# Shaping a Nanobody Against a CRM Domain Surface

The binder covered a mostly helical surface on a CRM domain-containing protein from Actinomycetota. Small residues and a valine lay there beside a polar stretch bearing two glutamates, with a loop at the edge. The binder was a nanobody (VHH) of 126 residues. Every structure and binding outcome described here came from computation, not from experiment.

Target sequence: MSLTGRQIRQLRKIGHHLDPVVIIGKANVGAGTVAQASESLEAHELIKCSVLDTSALTARAAADEVAKSCGAEIVQVIGRRFTLYRRSSRDDIEHIDIS

Starting binder sequence: EVQLLESGGGEVQPGGSLRLSCAASGFTISSYLMSWYRQAPGKQREWVSTITRNGLALYAESVKGRFTISRDNAKNTLYLQMSSLRAEDTAVYYCAALEPSGGFGDILDESAYDYWGQGTLVTVKP

In silico complex, binder last:
């Protein structure tokens, strides 16, 4: 099942202070971008992405593409930034508690 | 000692299929980003496909819908199922492993890869 509204609100609170770790520029969303996002999600579960003005994509369009490609949930889209969540398959990290 | 050993190459008619294998030893493939690259005669080596640690499959536009990357973690083996083969797919195919230690976008940078196989030749007859 996808995230509930309560879970999304909790993740937005956690993610408010994150710095972007994925930057989307003139190359838009390519395979390198998706791999970078997927590995960052695997390490951190909750990541922020930024869409530079040099991209042809809106933040919503970029979020839709990256989330679909990574199998991630969109937590928030604000301005030129968006936040994604995906539970990590690693057992050796501290998972974010969204219960 | 780390080794990547490709197999399964050969000659095939246009529209045909082949399955490439890459047996890994000396490391656990599920801990790496695993990729296929290829090099046609007289051309630079190009990225074909990557499978990420969590199993996400990524493809170059030229092979999307025709090739399928997969792995069997129990056998420590990477695969590339190729179908609807074209003359343009004629190349030596290489298996490669990238340690995900912090570089972003590195799957498209040959120099970022830690290990490479010897290659297996795929020839699609004209």
């Amino acid at each position: 099942m996808s995230l509930t509204g309560r879970q999304i609100r909790q993740l937005r609170k956690i993610g408010h202070h994150l710095d972007p770790v994925v930057i989307i520029g003139k190359a838009n969303v390519g395979a390198g971008t998706v791999a970078q996002a997927s590995e960052s999600l695997e390490a951190h579960e909750l990541i922020k992405c930024s869409v530079l003005d040099t991209s042809a994509l809106t933040a919503r369009a970029a979020a839709d593409e990256v989330a679909k490609s990574c199998g991630a949930e969109i937590v928030q889209v604000i301005g030129r930034r968006f936040t994604l969540y995906r539970r990590s398959s690693r057992d050796d990290i501290e998972h974010i508690d969204i219960s | 000692e780390v080794q990547l050993l490709e197999s399964g190459g050969g000659e095939v008619q246009p529209g045909g299929s082949l399955r490439l294998s890459c047996a890994a030893s000396g490391f656990t493939i599920s801990s790496y980003l695993m990729s296929w690259y290829r090099q046609a005669p007289g051309k630079q080596r190009e990225w074909v496909s990557t499978i990420t640690r969590n199993g996400l499959a990524l493809y170059a536009e030229s092979v999307k819908g025709r090739f399928t990357i997969s792995r069997d973690n129990a056998k420590n083996t990477l695969y590339l199922q190729m179908s609807s083969l074209r003359a343009e797919d004629t190349a030596v195919y290489y298996c490669a492993a990238l340690e995900p230690s912090g570089g972003f976008g590195d799957i498209l940078d040959e120099s970022a890869y830690d290990y490479w196989g010897q290659g297996t030749l795929v020839t699609v007859k004209p």

Residues are numbered sequentially along each chain, not by an antibody scheme. In the starting model, the binder's Trp47, Leu58 and Ile107 together covered target Ala31, Val34 and Ala35. Binder Leu33, Arg53, Asn54 and Phe104 faced the polar stretch of Gln36, Ser38, Glu39 and Glu42. Each variant was built on and compared with the working design, meaning the best sequence so far.

## 1. L33E + L56Q

With L33E + L56Q, the complex was predicted to be far looser than with the starting design. Binder Leu33, in CDR1, had rested against target Glu39, while Leu56, in CDR2, only grazed target Val34, Ser38, Ser69 and Cys70. The variant could not be placed reliably on the target. Repulsion between the two glutamates was a plausible cause, although neither replacement was tested alone.

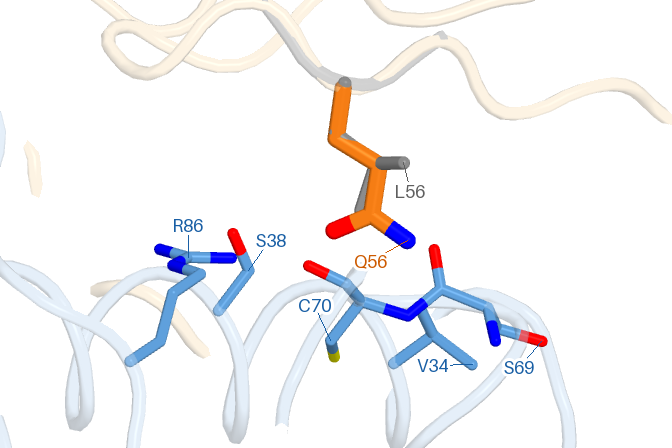
L56Q, overlaid on the earlier pose near target Val34, Ser38, Ser69 and Cys70, with the old side chain gray, the new one orange and target residues blue. Only one of the repeated predictions is pictured each time, with dashes for its possible hydrogen bonds; the text goes by what most predictions agree on, which may be fewer bonds.

## 2. L108T

The L108T variant was predicted to bind more tightly than the working design. Binder Leu108, in CDR3, had brushed target Gly32, and the smaller, more polar threonine brushed Ala31 instead. Elsewhere, binder Phe104 gained a backbone hydrogen bond to target Gln36 and packing against Glu39. The benefit may therefore have been indirect, arising from how the loop settled. L108T was carried forward.

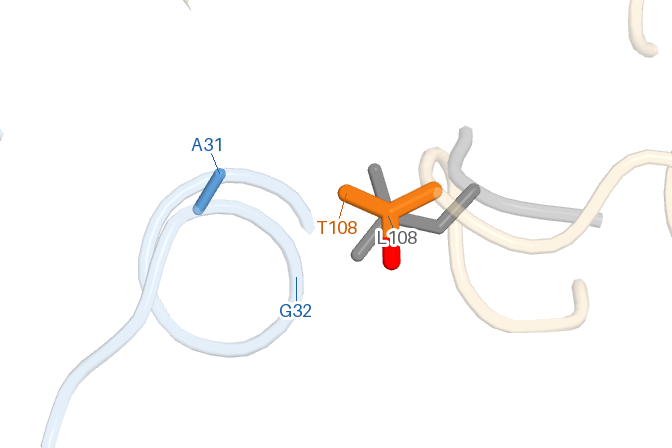
L108T beside target Ala31 and Gly32.

## 3. N54H

Against the working design, N54H was computed to be weaker. Binder Asn54 had hydrogen-bonded to target Ser38 and leaned on Glu42. Histidine lost the Ser38 bond, formed one to Glu42 and packed against Glu42 and Arg86, while binder Leu56 gained packing on target Ser69. The new contacts apparently did not repay the cost of fitting the ring, and the variant was set aside.

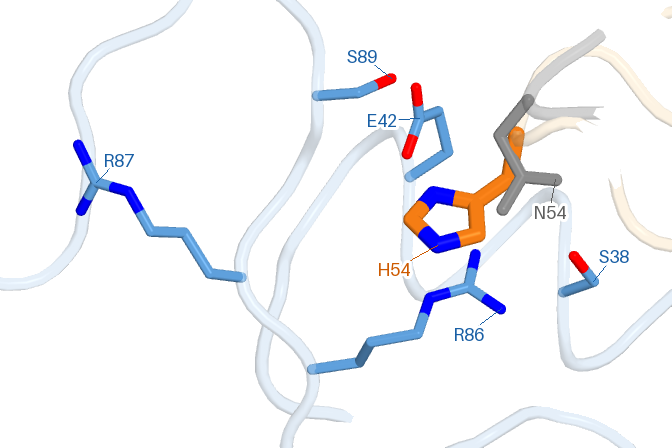
N54H among target Ser38, Glu42 and Arg86.

## 4. L58F

Incorporating L58F greatly reduced predicted affinity. Binder Leu58 had packed against target Val34 and Ala35, whereas phenylalanine gave no dependable model of the complex. Both side chains are hydrophobic, so shape was the likely difficulty: a broad, rigid ring may not have fitted so close to the helix.

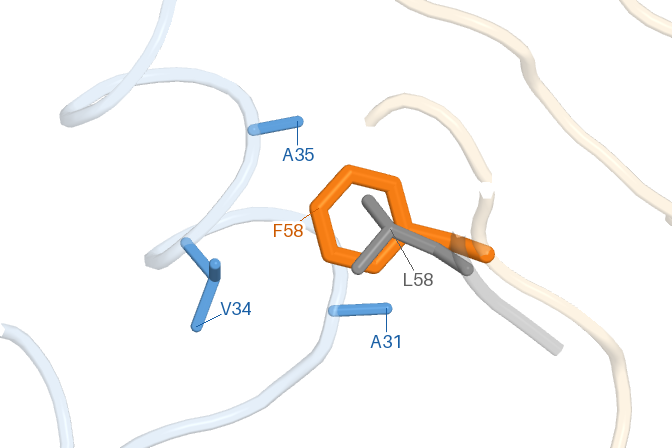
L58F facing target Ala31, Val34 and Ala35.

## 5. R53S + I107E

When the binder carried R53S + I107E, its expected affinity fell sharply, and its position became uncertain. Binder Arg53 had held target Glu39 through a salt bridge, packing and a backbone hydrogen bond, despite lying near the like-charged target Arg90. Binder Ile107 had covered target Ala31 and Ala35. Serine could not keep the salt bridge, and glutamate brought charge to a nonpolar patch, so either could have been responsible.

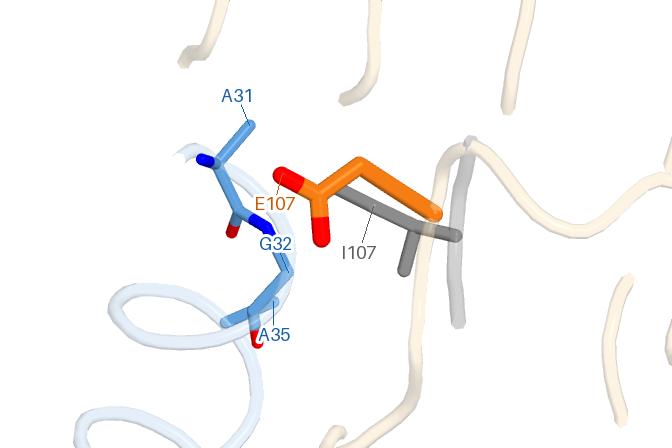
I107E, overlaid on the earlier pose near target Ala31, Gly32 and Ala35.

## 6. F104Y

The complex bearing F104Y was predicted to be far looser than that of the working design. Binder Phe104 had lain across target Ala35, Gln36 and Glu39, with its backbone bonded to Gln36. Tyrosine added only a hydroxyl, yet no trustworthy arrangement emerged. That group may have lacked room or a hydrogen-bonding partner.

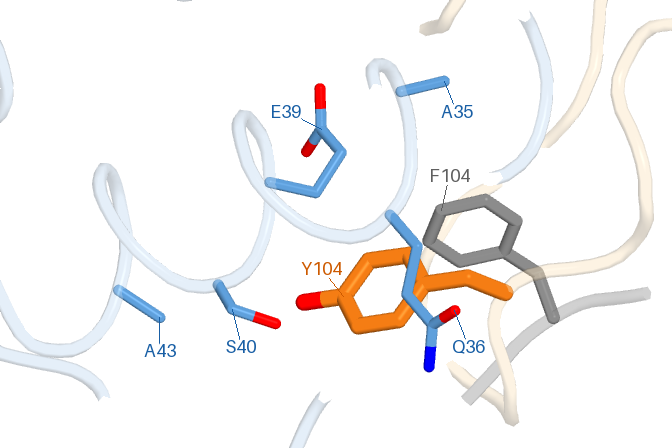
F104Y beside target Ala35, Gln36 and Glu39.

## 7. I107M

Compared with the working design, the I107M variant was modelled as binding far more weakly, with no well-defined placement. Binder Ile107 had presented a compact, branched surface to target Ala31 and Ala35. Methionine is also nonpolar but longer and more flexible, which suggested that hydrophobicity alone was insufficient here.

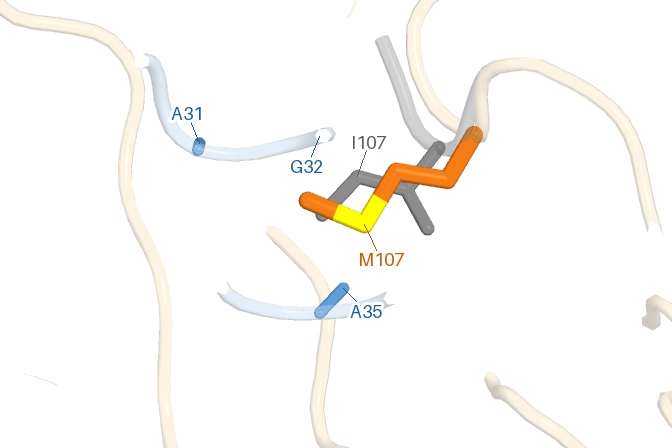
I107M opposite target Ala31, Gly32 and Ala35.

## 8. L33N + T52N

L33N + T52N came out far weaker than the working design in the prediction. Binder Leu33 had packed against target Glu39, and Thr52 had made only glancing contact with target Ser38 and Glu39. Contacts for the asparagines could not be assigned. Losing leucine's cover over the glutamate's carbon chain may have mattered, but the two effects were not separated.

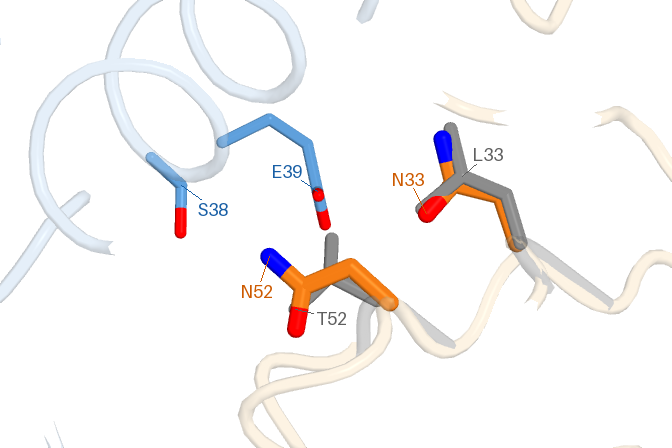
L33N + T52N, overlaid on the earlier pose near target Ser38 and Glu39.

## 9. L33N + N54R

Incorporating L33N + N54R lowered computed affinity steeply and left the binding geometry unresolved. The binder again lost the leucine that met target Glu39, along with the asparagine that bonded to Ser38. Arginine might have paired with target Glu42, but target Arg86 was also close. The recurrence of L33N cast suspicion on it without isolating its effect.

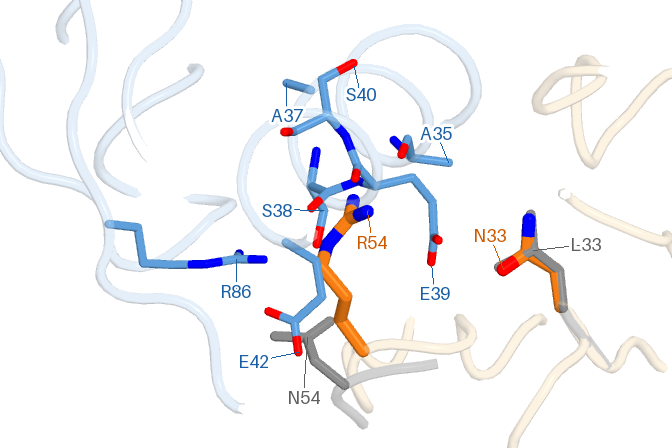
L33N + N54R, overlaid on the earlier pose near target Ser38, Glu39, Glu42 and Arg86.

## 10. P100R + F104H

With P100R + F104H in the binder, predicted affinity dropped greatly, and no convincing complex was found. Binder Pro100 had scarcely reached target Glu39 but may have stiffened CDR3. Histidine offered a smaller, more polar ring where binder Phe104 had covered target Ala35, Gln36 and Glu39. Loop shape, packing or both could have suffered.

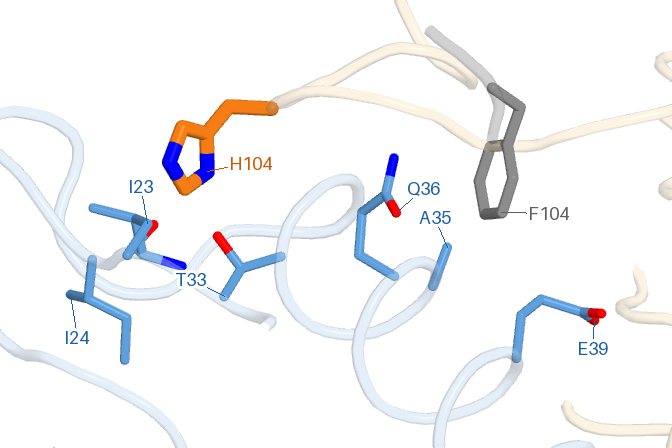
F104H, overlaid on the earlier pose near target Ala35, Gln36 and Glu39.

## 11. T52I + G105N

The complex containing T52I + G105N was expected to be much looser than that of the working design. Binder Thr52 had only skimmed target Ser38 and Glu39, and binder Gly105 had skimmed Gln36. These light contacts did not explain why the variant lacked a reliable placement. Glycine may have allowed a particular loop turn, or isoleucine may have crowded its neighbours.

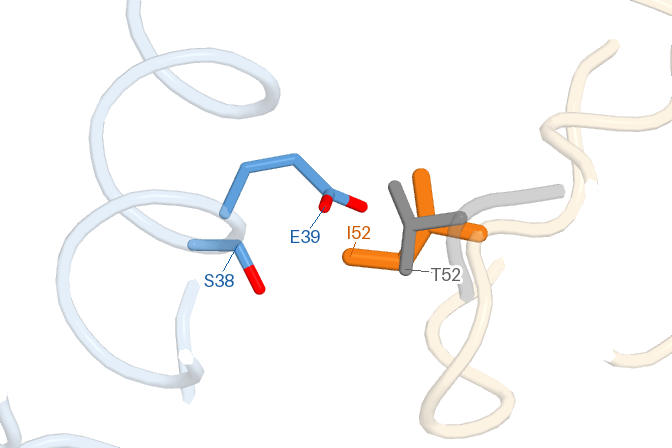
T52I beside target Ser38 and Glu39.

## 12. R53P

The R53P variant was predicted to bind far more weakly than the working design, and its orientation was uncertain. Proline has neither the charge nor the reach with which binder Arg53 had engaged target Glu39. It also restricts the backbone and lacks an amide hydrogen, so it may have disrupted the backbone bond as well.

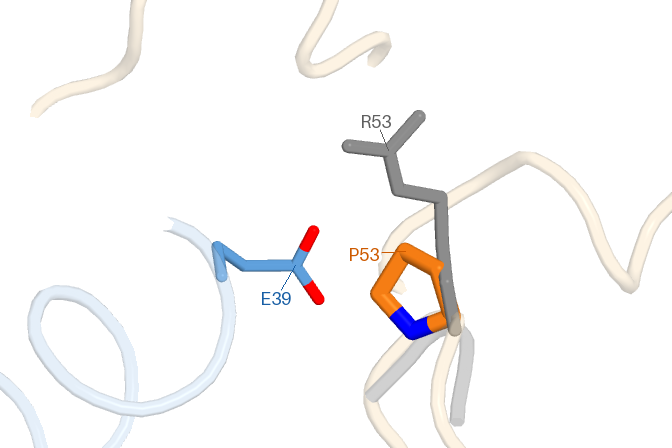
R53P, overlaid on the earlier pose near target Glu39.

## 13. D106G

Set against the working design, D106G was computed to be far weaker, with no secure position on the target. Binder Asp106 had made only marginal contact with target Gly32, too little to account for the result. A third consecutive small or flexible site was not needed to explain it: simply placing glycine next to binder Gly105 may have loosened the loop between Phe104 and Ile107.

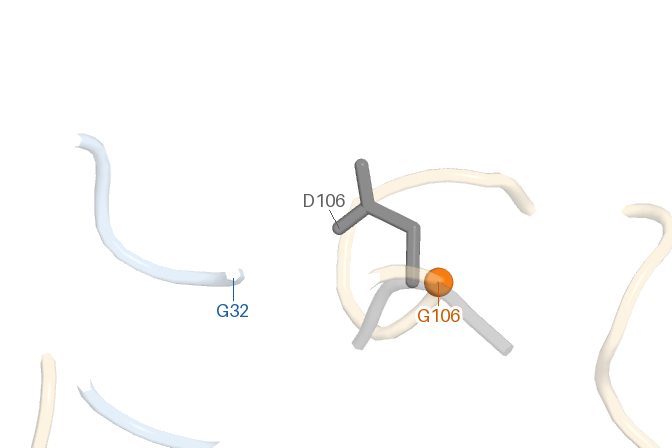
D106G near target Gly32.

## 14. R53Y + L56V

Introducing R53Y + L56V sharply reduced expected affinity, and the new contacts could not be established. Tyrosine could not reproduce the salt bridge from binder Arg53 to target Glu39. Valine shortened a side chain that had only lightly touched target Val34, Ser38, Ser69 and Cys70. The lost charge was a plausible cause, though valine could also have contributed.

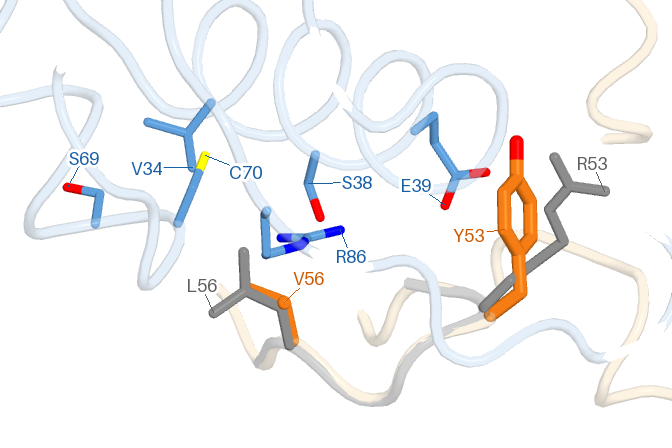
R53Y + L56V, overlaid on the earlier pose near target Val34, Ser38, Glu39 and Ser69.

## 15. T52L + N54H

When the binder carried T52L + N54H, its predicted affinity rose. Whereas binder Thr52 had grazed target Ser38 and Glu39, Leu52 packed against Ala35. Binder His54 lay against target Glu42 and Arg86, without asparagine's bond to Ser38.

N54H alone had fared worse on the same working design in variant 3, so adding T52L made the difference, probably by extending the nonpolar contact. Whether histidine helped once leucine was present remained unknown. Both replacements entered the working design.

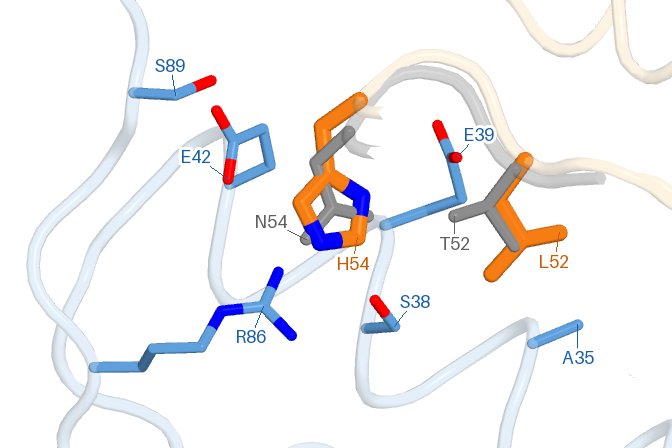
T52L + N54H among target Ala35, Ser38, Glu39, Glu42 and Arg86.

## 16. L56T + F104S

With L56T + F104S, the complex was predicted to be far looser than with the new working design, and it had no dependable geometry. Serine removed the binder ring that had spanned target Ala35, Gln36 and Glu39, while threonine added polarity at the lightly engaged position 56. The result fitted a need for phenylalanine, although this pair could not establish it.

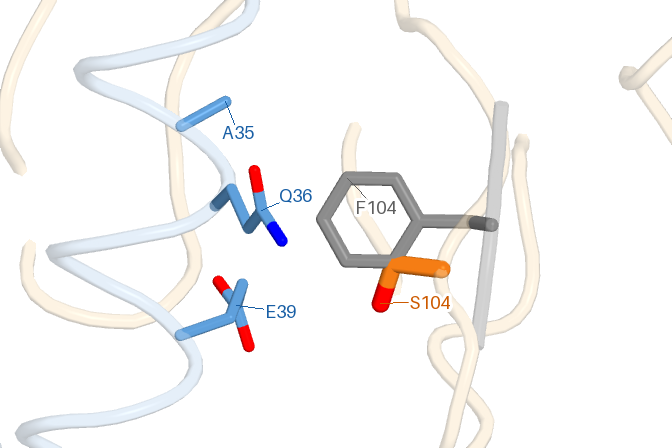
F104S facing target Ala35, Gln36 and Glu39.

## 17. L52F + R53K

The L52F + R53K variant was modelled as binding far more weakly than the working design and could not be positioned with confidence. Phenylalanine may have been too bulky where binder Leu52 had met target Ala35. Lysine retained the positive charge but lacked arginine's branched tip for engaging target Glu39. Keeping the broad chemical class at both positions was not enough.

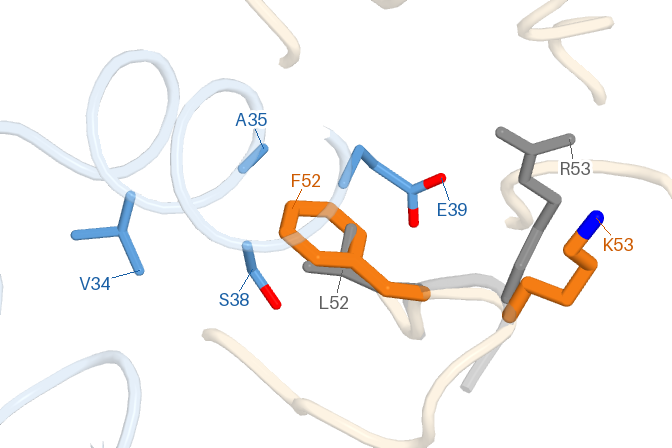
L52F + R53K, overlaid on the earlier pose near target Ala35, Ser38 and Glu39.

## The resulting design and the target's preferences

Variant 15 ranked highest in the series, carrying T52L + N54H + L108T. It was predicted to bind far better than the start, although confidence in its modelled interface was only moderate.

Final binder sequence: EVQLLESGGGEVQPGGSLRLSCAASGFTISSYLMSWYRQAPGKQREWVSTILRHGLALYAESVKGRFTISRDNAKNTLYLQMSSLRAEDTAVYYCAALEPSGGFGDITDESAYDYWGQGTLVTVKP

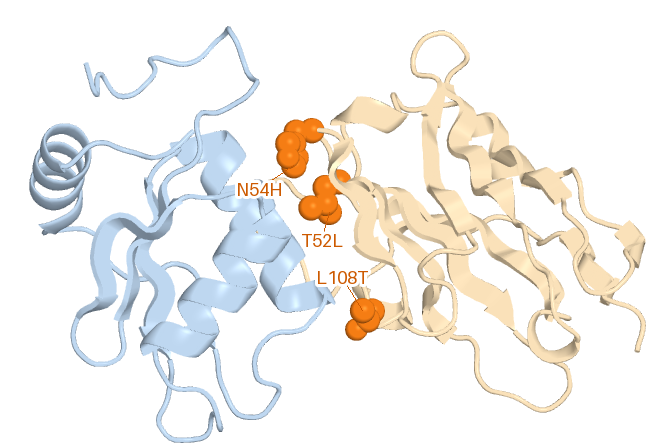
The final complex, with the target pale blue, the binder pale orange and the side chains of T52L, N54H and L108T as orange spheres.

The predictions favored closely fitted nonpolar side chains over target Ala31, Val34 and Ala35. The binder supplied these with Leu52, Leu58 and Ile107, supported by framework Trp47, which was never varied. Around target Glu39, they favored binder Arg53 for its salt bridge, Leu33 for packing and Phe104 for a ring that also reached Ala35 and Gln36. At the margins, the binder did better with threonine than leucine at position 108, while His54 was retained only alongside Leu52.

The models argued against bringing acidic residues toward the alanine patch or Glu39, though that evidence came from paired replacements. Single replacements warned against proline at binder position 53 and glycine at 106. Even the conservative L58F, F104Y and I107M each caused a large predicted loss, suggesting that this surface required a matching shape as well as matching chemistry.